# Changing a minibinder against an NADPH-dependent F420 reductase

The target, an NADPH-dependent F420 reductase from the Terrabacteria group (possibly one domain of it): MVIDTSNYYPGMLSEPIEAVDNGQVESVYTAELLGRPVVKAWNAALAETQRTKGVPAGTPGRLAIPVAGDFEEARKVAMSLVDDTGFDAYDAGTLADSWRQQPNSPAYCTELTLDELPAALAAADRVKDAAIRDSVPERLATLPATATLEDVVEMNRAAHR

The starting 63-residue minibinder: MRVEIVDDFDLAGLPPEVAKEDIRRAEENGDVVIYLAAETGNPETFERVAEIYRELVERFRRR

The predicted pose of the binder on its target:
């Protein structure tokens, strides 16, 4: 099985992809490009969050990571791996709905618990969230060179206030 | 179950056929593939992200 961890940042971190710019879901495009099903997981947590904030199951305040894919068995395997990294796995449904966890949706790199994550996914807006993504270079320019993980998480949260 | 990491530096164009072949081989072996696309087209940035995921995978391979 294949887990897609990638994020699309045209003009900043990624070369432009016409299909995605015209509304195609990132991981649906990735699945077509690779010629096989994918599960989208880990994309919505900063790499440093993933490295430093994993905790055992049952720990209060454990962060959650959304897992989206069309095949239940593949999704369950990916969710088990998420749990093994120290995060609660949230079944985020189909790959077609995985745009709700893309840069810069309310769920994207905002460090949410399992209780908070569903509302953030529901609040996703394709047009607004893409505009926020495209503003990231400007927002990053407001951070000091000494910015921490928590500063980047707050930058992402503030974009939705 | 083994977890393999496969990467692609250029998602905006045609990906290197290497990524597809590596995925094919991993799946023939029953492996789980973690696919990394280049976020910047910058090899140094991509290698740093790949290192982070390799560290996470090593945590799972504990015996």
């Amino acid at each position: 099985m294949v887990i897609d961890t990638s994020n699309y940042y045209p003009g900043m971190l990624s070369e432009p992809i016409e299909a995605v710019d015209n509304g195609q879901v990132e991981s649906v495009y990735t699945a077509e490009l690779l010629g096989r099903p994918v599960v989208k997981a880990w994309n919505a947590a900063l790499a440093e969050t993933q490295r430093t904030k994993g905790v055992p199951a049952g720990t209060p305040g454990r962060l959650a990571i959304p897992v989206a894919g069309d095949f239940e068995e593949a999704r369950k395997v990916a969710m088990s791996l998420v749990d093994d990294t120290g995060f609660d796995a949230y079944d985020a449904g189909t790959l077609a709905d995985s745009w709700r966890q893309q840069p810069n949706s309310p769920a994207y790199c905002t460090e949410l618990t399992l209780d908070e994550l569903p509302a953030a996914l529901a609040a996703a807006d394709r047009v607004k969230d893409a505009a926020i993504r495209d503003s990231v270079p400007e927002r990053l320019a407001t951070l000091p060179a000494t910015a921490t993980l928590e500063d980047v998480v707050e930058m992402n949260r503030a974009a939705h206030r | 179950m083994r977890v393999e990491i496969v990467d692609d530096f250029d998602l905006a164009g045609l990906p290197p056929e290497v990524a597809k072949e590596d995925i094919r081989r991993a799946e023939e072996n029953g492996d789980v593939v973690i696919y990394l696309a280049a976020e910047t087209g910058n090899p140094e940035t991509f290698e740093r992200v790949a290192e982070i995921y390799r560290e996470l995978v090593e945590r799972f391979r504990r015996r």

The binder's second strand pairs with the target's N-terminal strand. Its first helix lies near target L33 to R36, and its second near target A47, Q50, R51 and T85.

All structures and outcomes here are computed predictions about the interface, not measurements. Each design modifies the reference, the best design so far.

## Y53A

Problem: Binder Y53, in the second helix, packs against target T5, W42 and Q50 and hydrogen-bonds to Q50. Should Y53A go into affinity maturation?

Solution: No; it is predicted to undermine binding. No reliable pose emerges, probably because alanine loses both the ring's packing and the hydrogen bond.

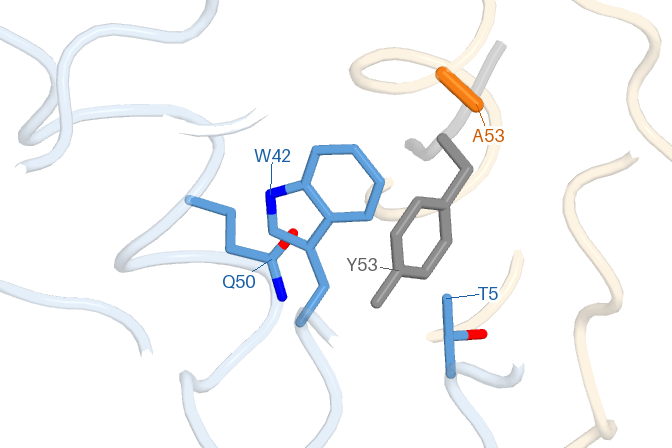
Y53A beside target T5, W42 and Q50, with the old side chain gray, the new one orange and target residues blue. Here and below, any dashes link polar atoms that lie close in one sampled model; only those that persist from model to model count as bonds in the text.

## I52E

Problem: Binder I52, in the second helix, rests on target A47 and R51. What happens to binding with I52E?

Solution: Predicted binding deteriorates, and the pose is uncertain. Despite the nearby arginine, this spot seems to prefer nonpolar packing to a negative charge.

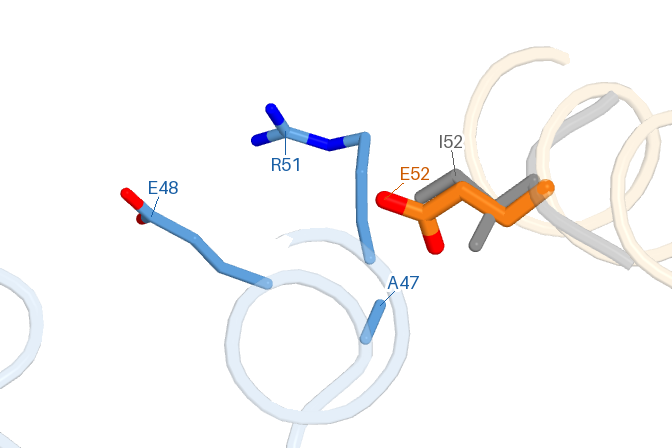
I52E beside target A47, E48 and R51.

## I34E/Y35E

Problem: In the binder's second strand, I34 touches target W42, while Y35 makes backbone hydrogen bonds with target I3 and T5 and packs against T30 and L34. Does I34E/Y35E enhance affinity?

Solution: No, predicted affinity is diminished, with no dependable pose. Burying charges against hydrophobic residues is a likely cost, though neither change is isolated.

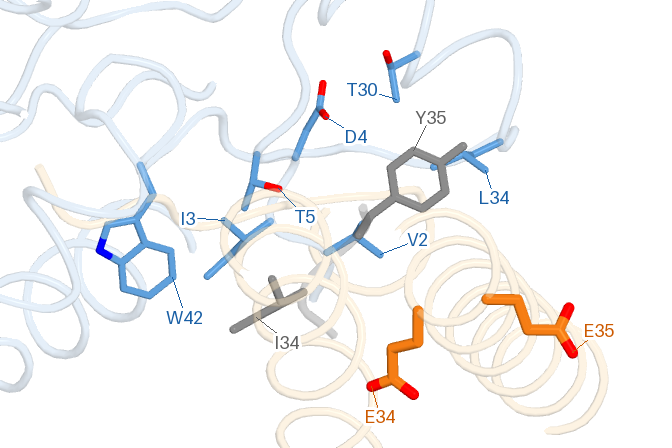
I34E/Y35E laid onto the reference pose, near target I3, T5, T30, L34 and W42.

## E27L

Problem: Binder E27, in the first helix, packs against target M1 and R36, hydrogen-bonding to the former's backbone and forming a salt bridge with the latter. Would E27L be a gain or a loss?

Solution: A large predicted gain, and this becomes the reference. Leucine keeps both packing partners, and binder E39 gains contact with target N7, although binder K20 and T40 lose hydrogen bonds. Nonpolar contact with methionine and arginine's aliphatic stem may be worth more than an exposed salt bridge.

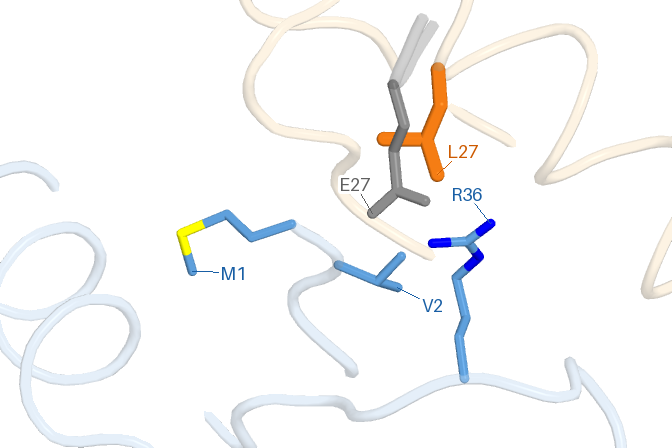
E27L beside target M1, V2 and R36.

## R61F

Problem: Binder R61, in the C-terminal loop, has no consistent target contact. Any binding penalty from R61F?

Solution: None; it is a predicted bonus and is carried forward. F61 meets target W42, L81, D84 and T85, partly taking over from binder L56 and F60. The ring probably covers a largely nonpolar patch that suits arginine poorly.

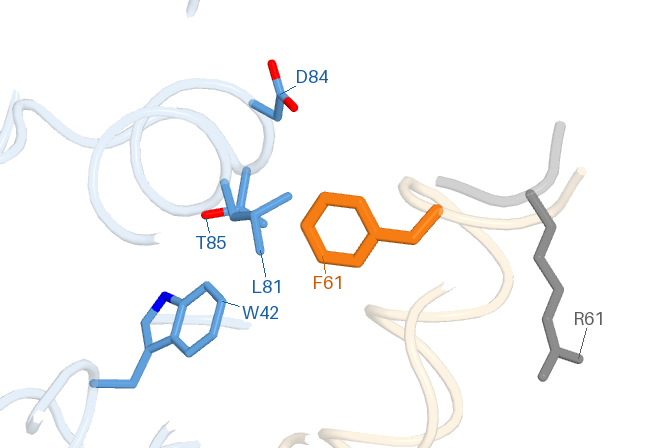
R61F beside target W42, L81, D84 and T85.

## V33W

Problem: Binder V33, in the second strand, pairs its backbone with target M1 and I3 and touches V2. What would you expect V33W to do to binding?

Solution: It is expected to weaken it greatly. No convincing pose remains, suggesting that tryptophan's bulk obstructs strand pairing.

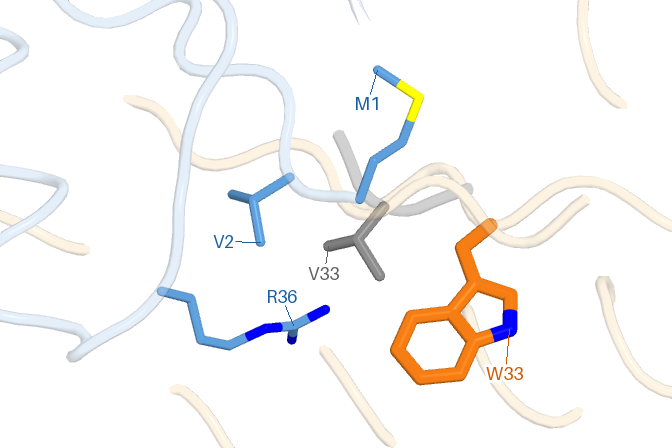
V33W beside target M1, V2 and R36.

## I34L

Problem: Binder strand residue I34 leans on target W42. Should I34L go into affinity maturation?

Solution: No; it severely undermines predicted binding and leaves the pose unresolved. Leucine matches isoleucine in size, so shape or the strand preference of a beta-branched side chain probably matters.

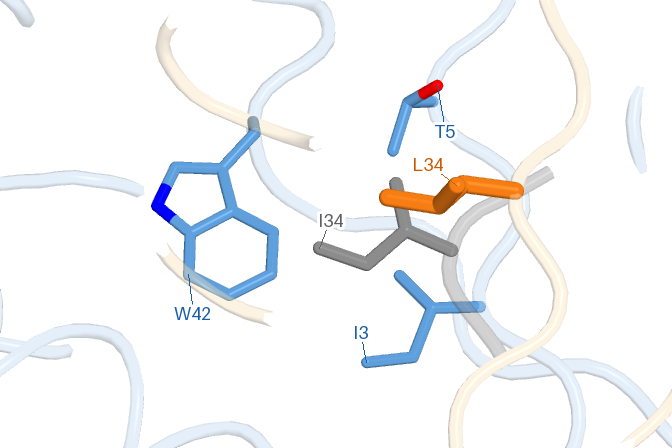
I34L beside target I3, T5 and W42.

## I34V/Y35P

Problem: Binder I34 contacts target W42, and its strand neighbor Y35 pairs with target I3 and T5 while covering T30 and L34. What happens with I34V/Y35P?

Solution: Predicted binding deteriorates sharply, without a trustworthy pose. Proline lacks the backbone NH used in pairing, a plausible cause, but the smaller valine may contribute.

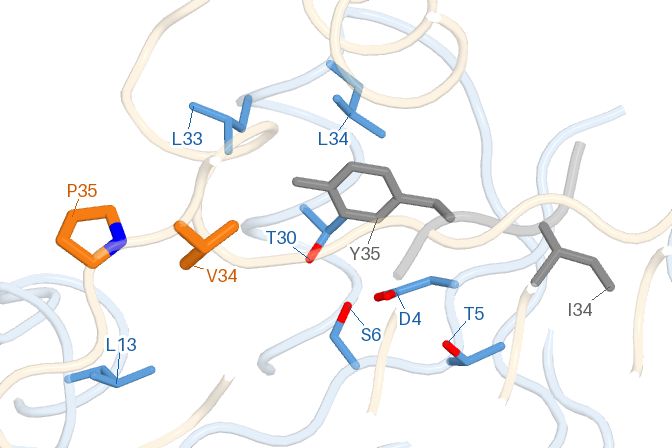
I34V/Y35P laid onto the reference pose, near target D4, T5, T30 and L34.

## F60I

Problem: Binder F60, ending the second helix, touches target T85. Does F60I enhance affinity over the reference?

Solution: No, predicted affinity is comparable, and the reference stays. I60 contacts target D84 and T85, so a ring seems dispensable here.

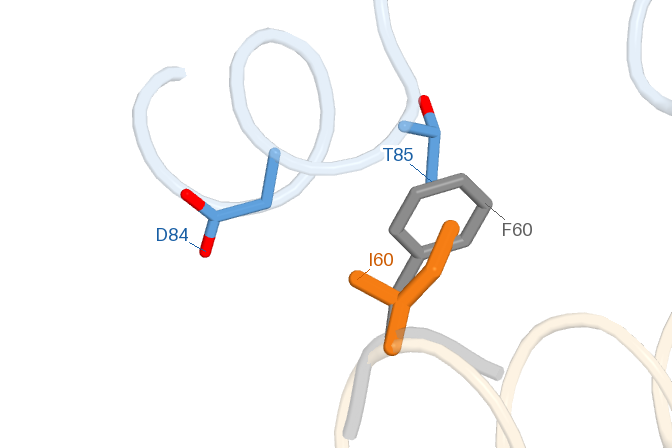
F60I beside target D84 and T85.

## V32F

Problem: Binder V32, in the second strand, nestles against target M1 and I3. Would V32F be a gain or a loss?

Solution: A large predicted loss. The binder cannot be placed reliably, perhaps because the space is too tight for a ring.

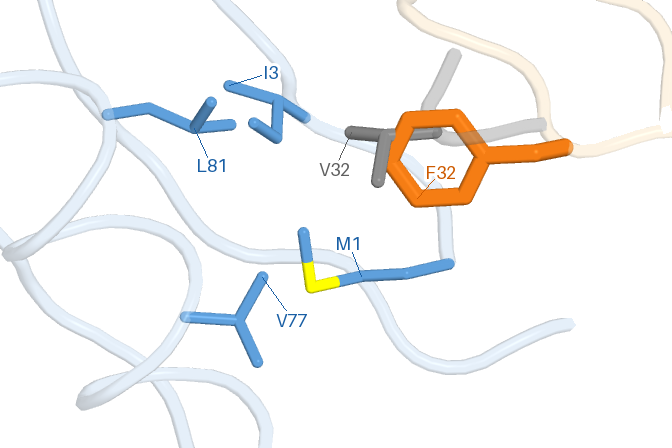
V32F beside target M1, I3, V77 and L81.

## V32D

Problem: Binder V32 again starts against target M1 and I3. Any penalty from V32D?

Solution: Yes, a heavy predicted penalty, with no settled pose. Aspartate is near valine in size but charged, so this position appears to need a side chain both small and nonpolar.

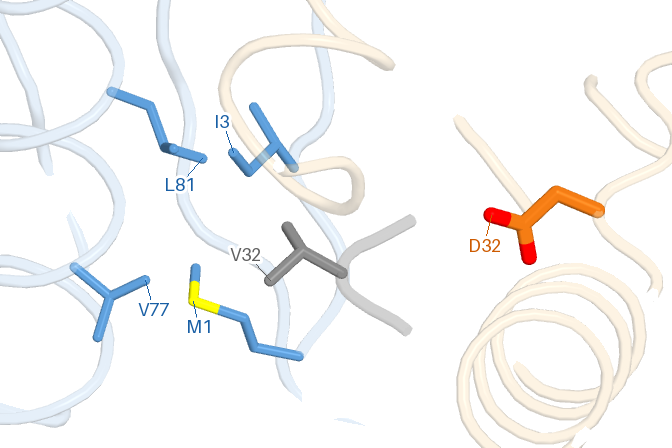
V32D laid onto the reference pose, near target M1, I3, V77 and L81.

## D10E/I52V

Problem: Binder loop residue D10 grazes target L13 and S14, and binder I52 rests on target A47 and R51. What would you expect from D10E/I52V?

Solution: Essentially no effect on predicted binding, so neither change is kept. E10 finds no lasting contact, while V52 retains both partners. Unlike glutamate, valine seems to preserve the nonpolar packing.

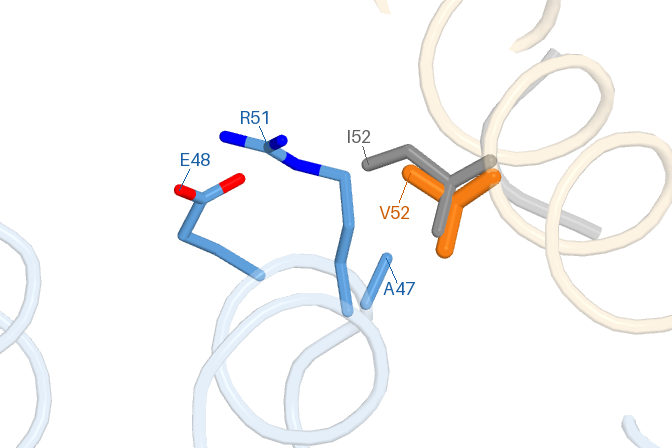
I52V beside target A47, E48 and R51.

## L36V/F60Y

Problem: Binder L36, in the second strand, contacts target T5, and binder F60 contacts target T85. Should L36V/F60Y go into affinity maturation?

Solution: Yes; it boosts predicted binding and becomes the reference. V36 only brushes target T5, Y60 meets target D84 and T85, and binder F61 loses target W42. Valine may favor the strand and tyrosine may suit its polar neighbors, but neither can be credited alone.

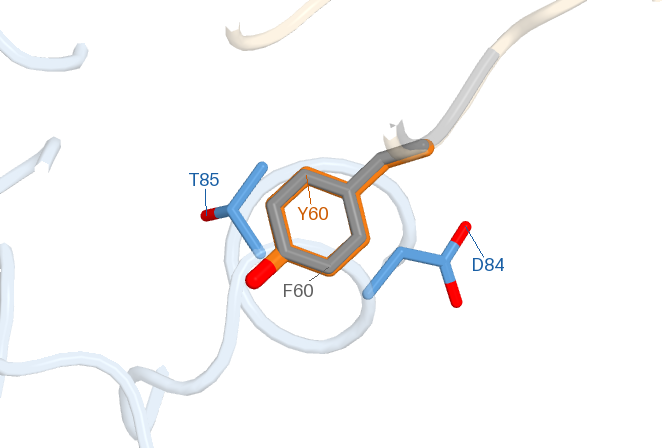
F60Y beside target D84 and T85.

## P16L/L56I

Problem: Binder P16, in the first helix, touches target L33, and binder L56, in the second, touches target Q50. What happens with P16L/L56I?

Solution: Modelled binding deteriorates. Both new residues keep those partners, but binder L11 loses target I17 and L33, and binder A19 loses target L33. Replacing proline may disturb the start of the helix, although L56I could also matter.

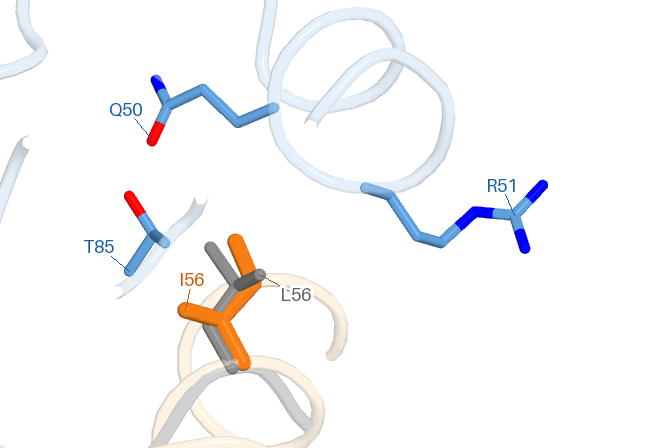
L56I beside target Q50, R51 and T85.

## L27W/Y60N

Problem: On the binder's helices, L27 covers target M1 and R36, and Y60 covers target D84 and T85. Does L27W/Y60N enhance affinity?

Solution: No, predicted affinity is greatly diminished. W27 adds target P37, N60 loses target D84, and binder D10, A12 and P16 lose contacts while V33 and E39 gain some. Extra bulk at 27, reduced packing at 60, or both may be responsible.

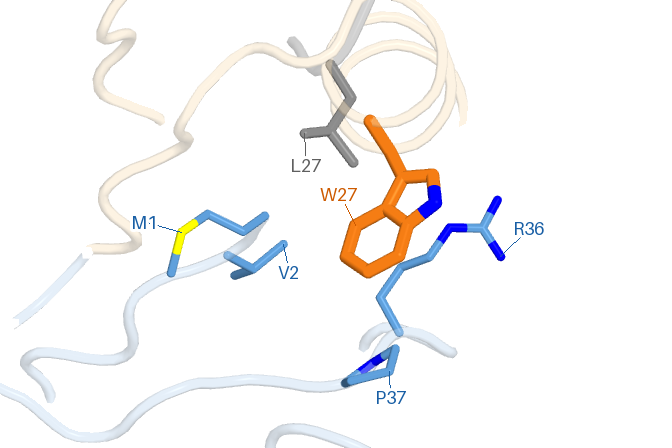
L27W beside target M1, V2, R36 and P37.

## K20L

Problem: Binder K20, in the first helix, lies across target L33, L34 and G35. Would K20L be a gain or a loss?

Solution: A large computed loss. L20 keeps the target leucines but misses G35, which hardly explains so big a drop. Lysine's reach and charge may suit the exposed carbonyls at this target helix's end.

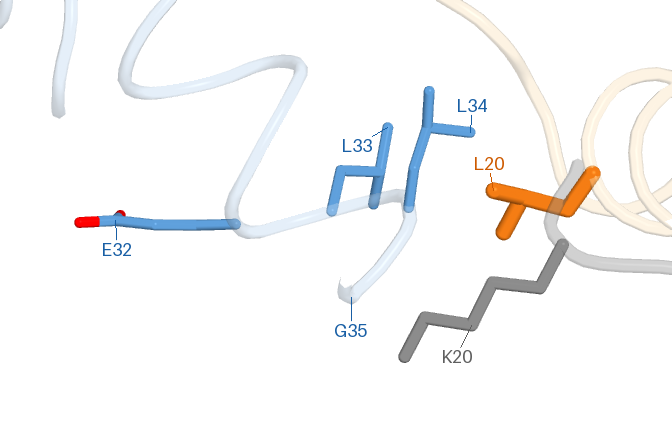
K20L beside target E32, L33, L34 and G35.

## A12V

Problem: Binder loop residue A12 sits against target L13 and E15. Any penalty from A12V?

Solution: Yes, a predicted penalty. V12 touches target E15, P16 and I17. Despite gains elsewhere, binder D10 loses its hydrogen bond to target S14, and binder L11 leaves target I17 and L33. The larger side chain probably displaces the loop.

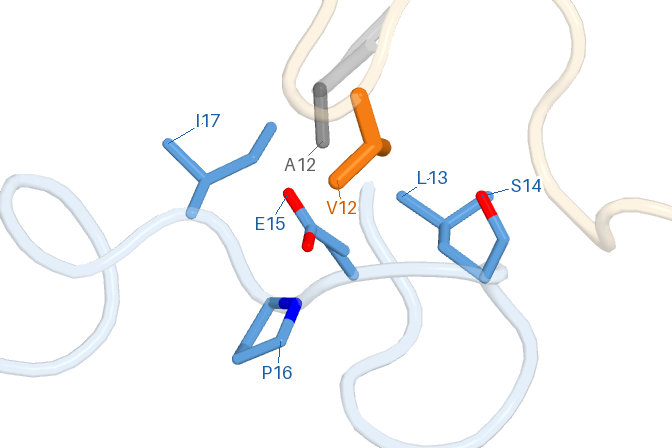
A12V beside target L13, S14, E15, P16 and I17.

## D31A/E55M

Problem: Binder loop residue D31 shares a backbone hydrogen bond with target M1, and binder E55, in the second helix, skims target R51. What would you expect from D31A/E55M?

Solution: Much weaker predicted binding. M55 reaches target Q50 and T85, but A31 scarcely meets target M1, and the pose shifts, exchanging other contacts. Either change might pull the binder from its earlier fit.

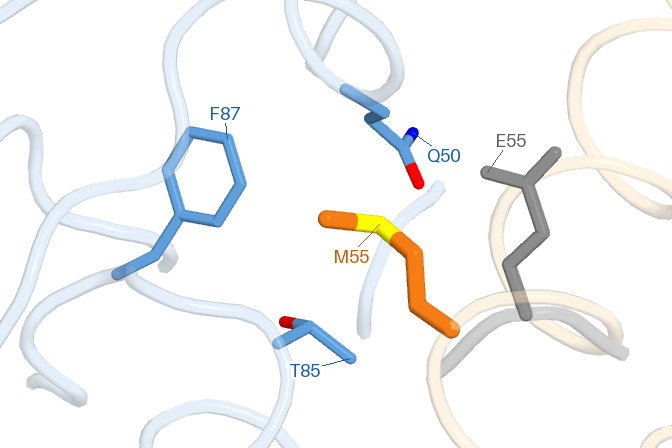
E55M near target Q50, T85 and F87, with the old binder laid onto the new pose.

## A19Y/F61Y

Problem: Binder A19, in the first helix, touches target L33, and binder loop residue F61 covers target L81, D84 and T85. Should A19Y/F61Y go into affinity maturation?

Solution: No; it strongly undermines predicted binding. Y19 holds no stable contact, Y61 hydrogen-bonds to the backbone of target L81 but loses T85, and binder L11 and K20 lose packing. Crowding at 19 or a poorly accommodated hydroxyl at 61 could be the cause.

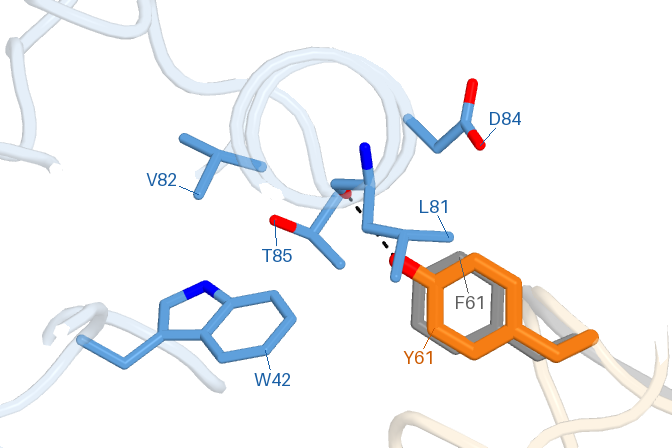
F61Y beside target W42, L81, D84 and T85.

## The final design

The best design carries E27L/L36V/F60Y/R61F. Its interface is confidently modelled, and its predicted binding is far better than the starting design's.

Its sequence: MRVEIVDDFDLAGLPPEVAKEDIRRALENGDVVIYVAAETGNPETFERVAEIYRELVERYFRR

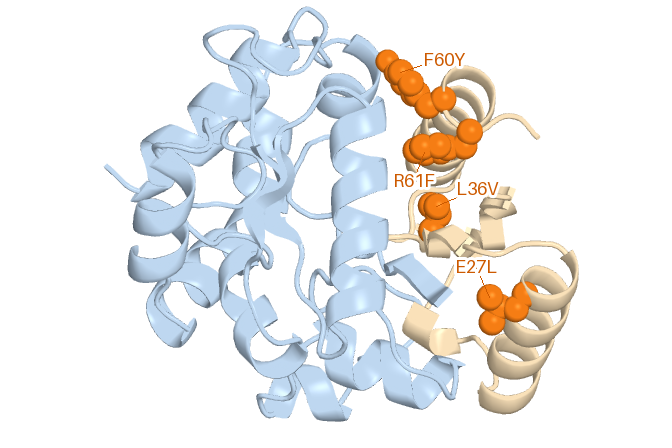
The final complex, with the target pale blue, the binder pale orange and side chains that differ from the start as orange spheres.

## What this target wants

The predictions favor an intact backbone pairing of binder residues 31 to 35 with target M1, I3 and T5. They prefer small, nonpolar valines at binder 32 and 33, isoleucine at 34 and the original tyrosine at 35. Designs that add charge, bulk or proline to this strand fare worse, as does even I34L.

On one flank, they favor binder L27 against target M1 and R36, lysine at binder 20 and a small residue at 12. On the other, they favor binder Y53 against target W42 and Q50, isoleucine or valine at binder 52, and binder F61 over target L81, D84 and T85. Binder position 60 accepts phenylalanine or isoleucine, and tyrosine there is favored together with V36.

Finally, the predictions disfavor changes that gain a local contact while loosening the hold of binder loop residues 10 to 12 on the target.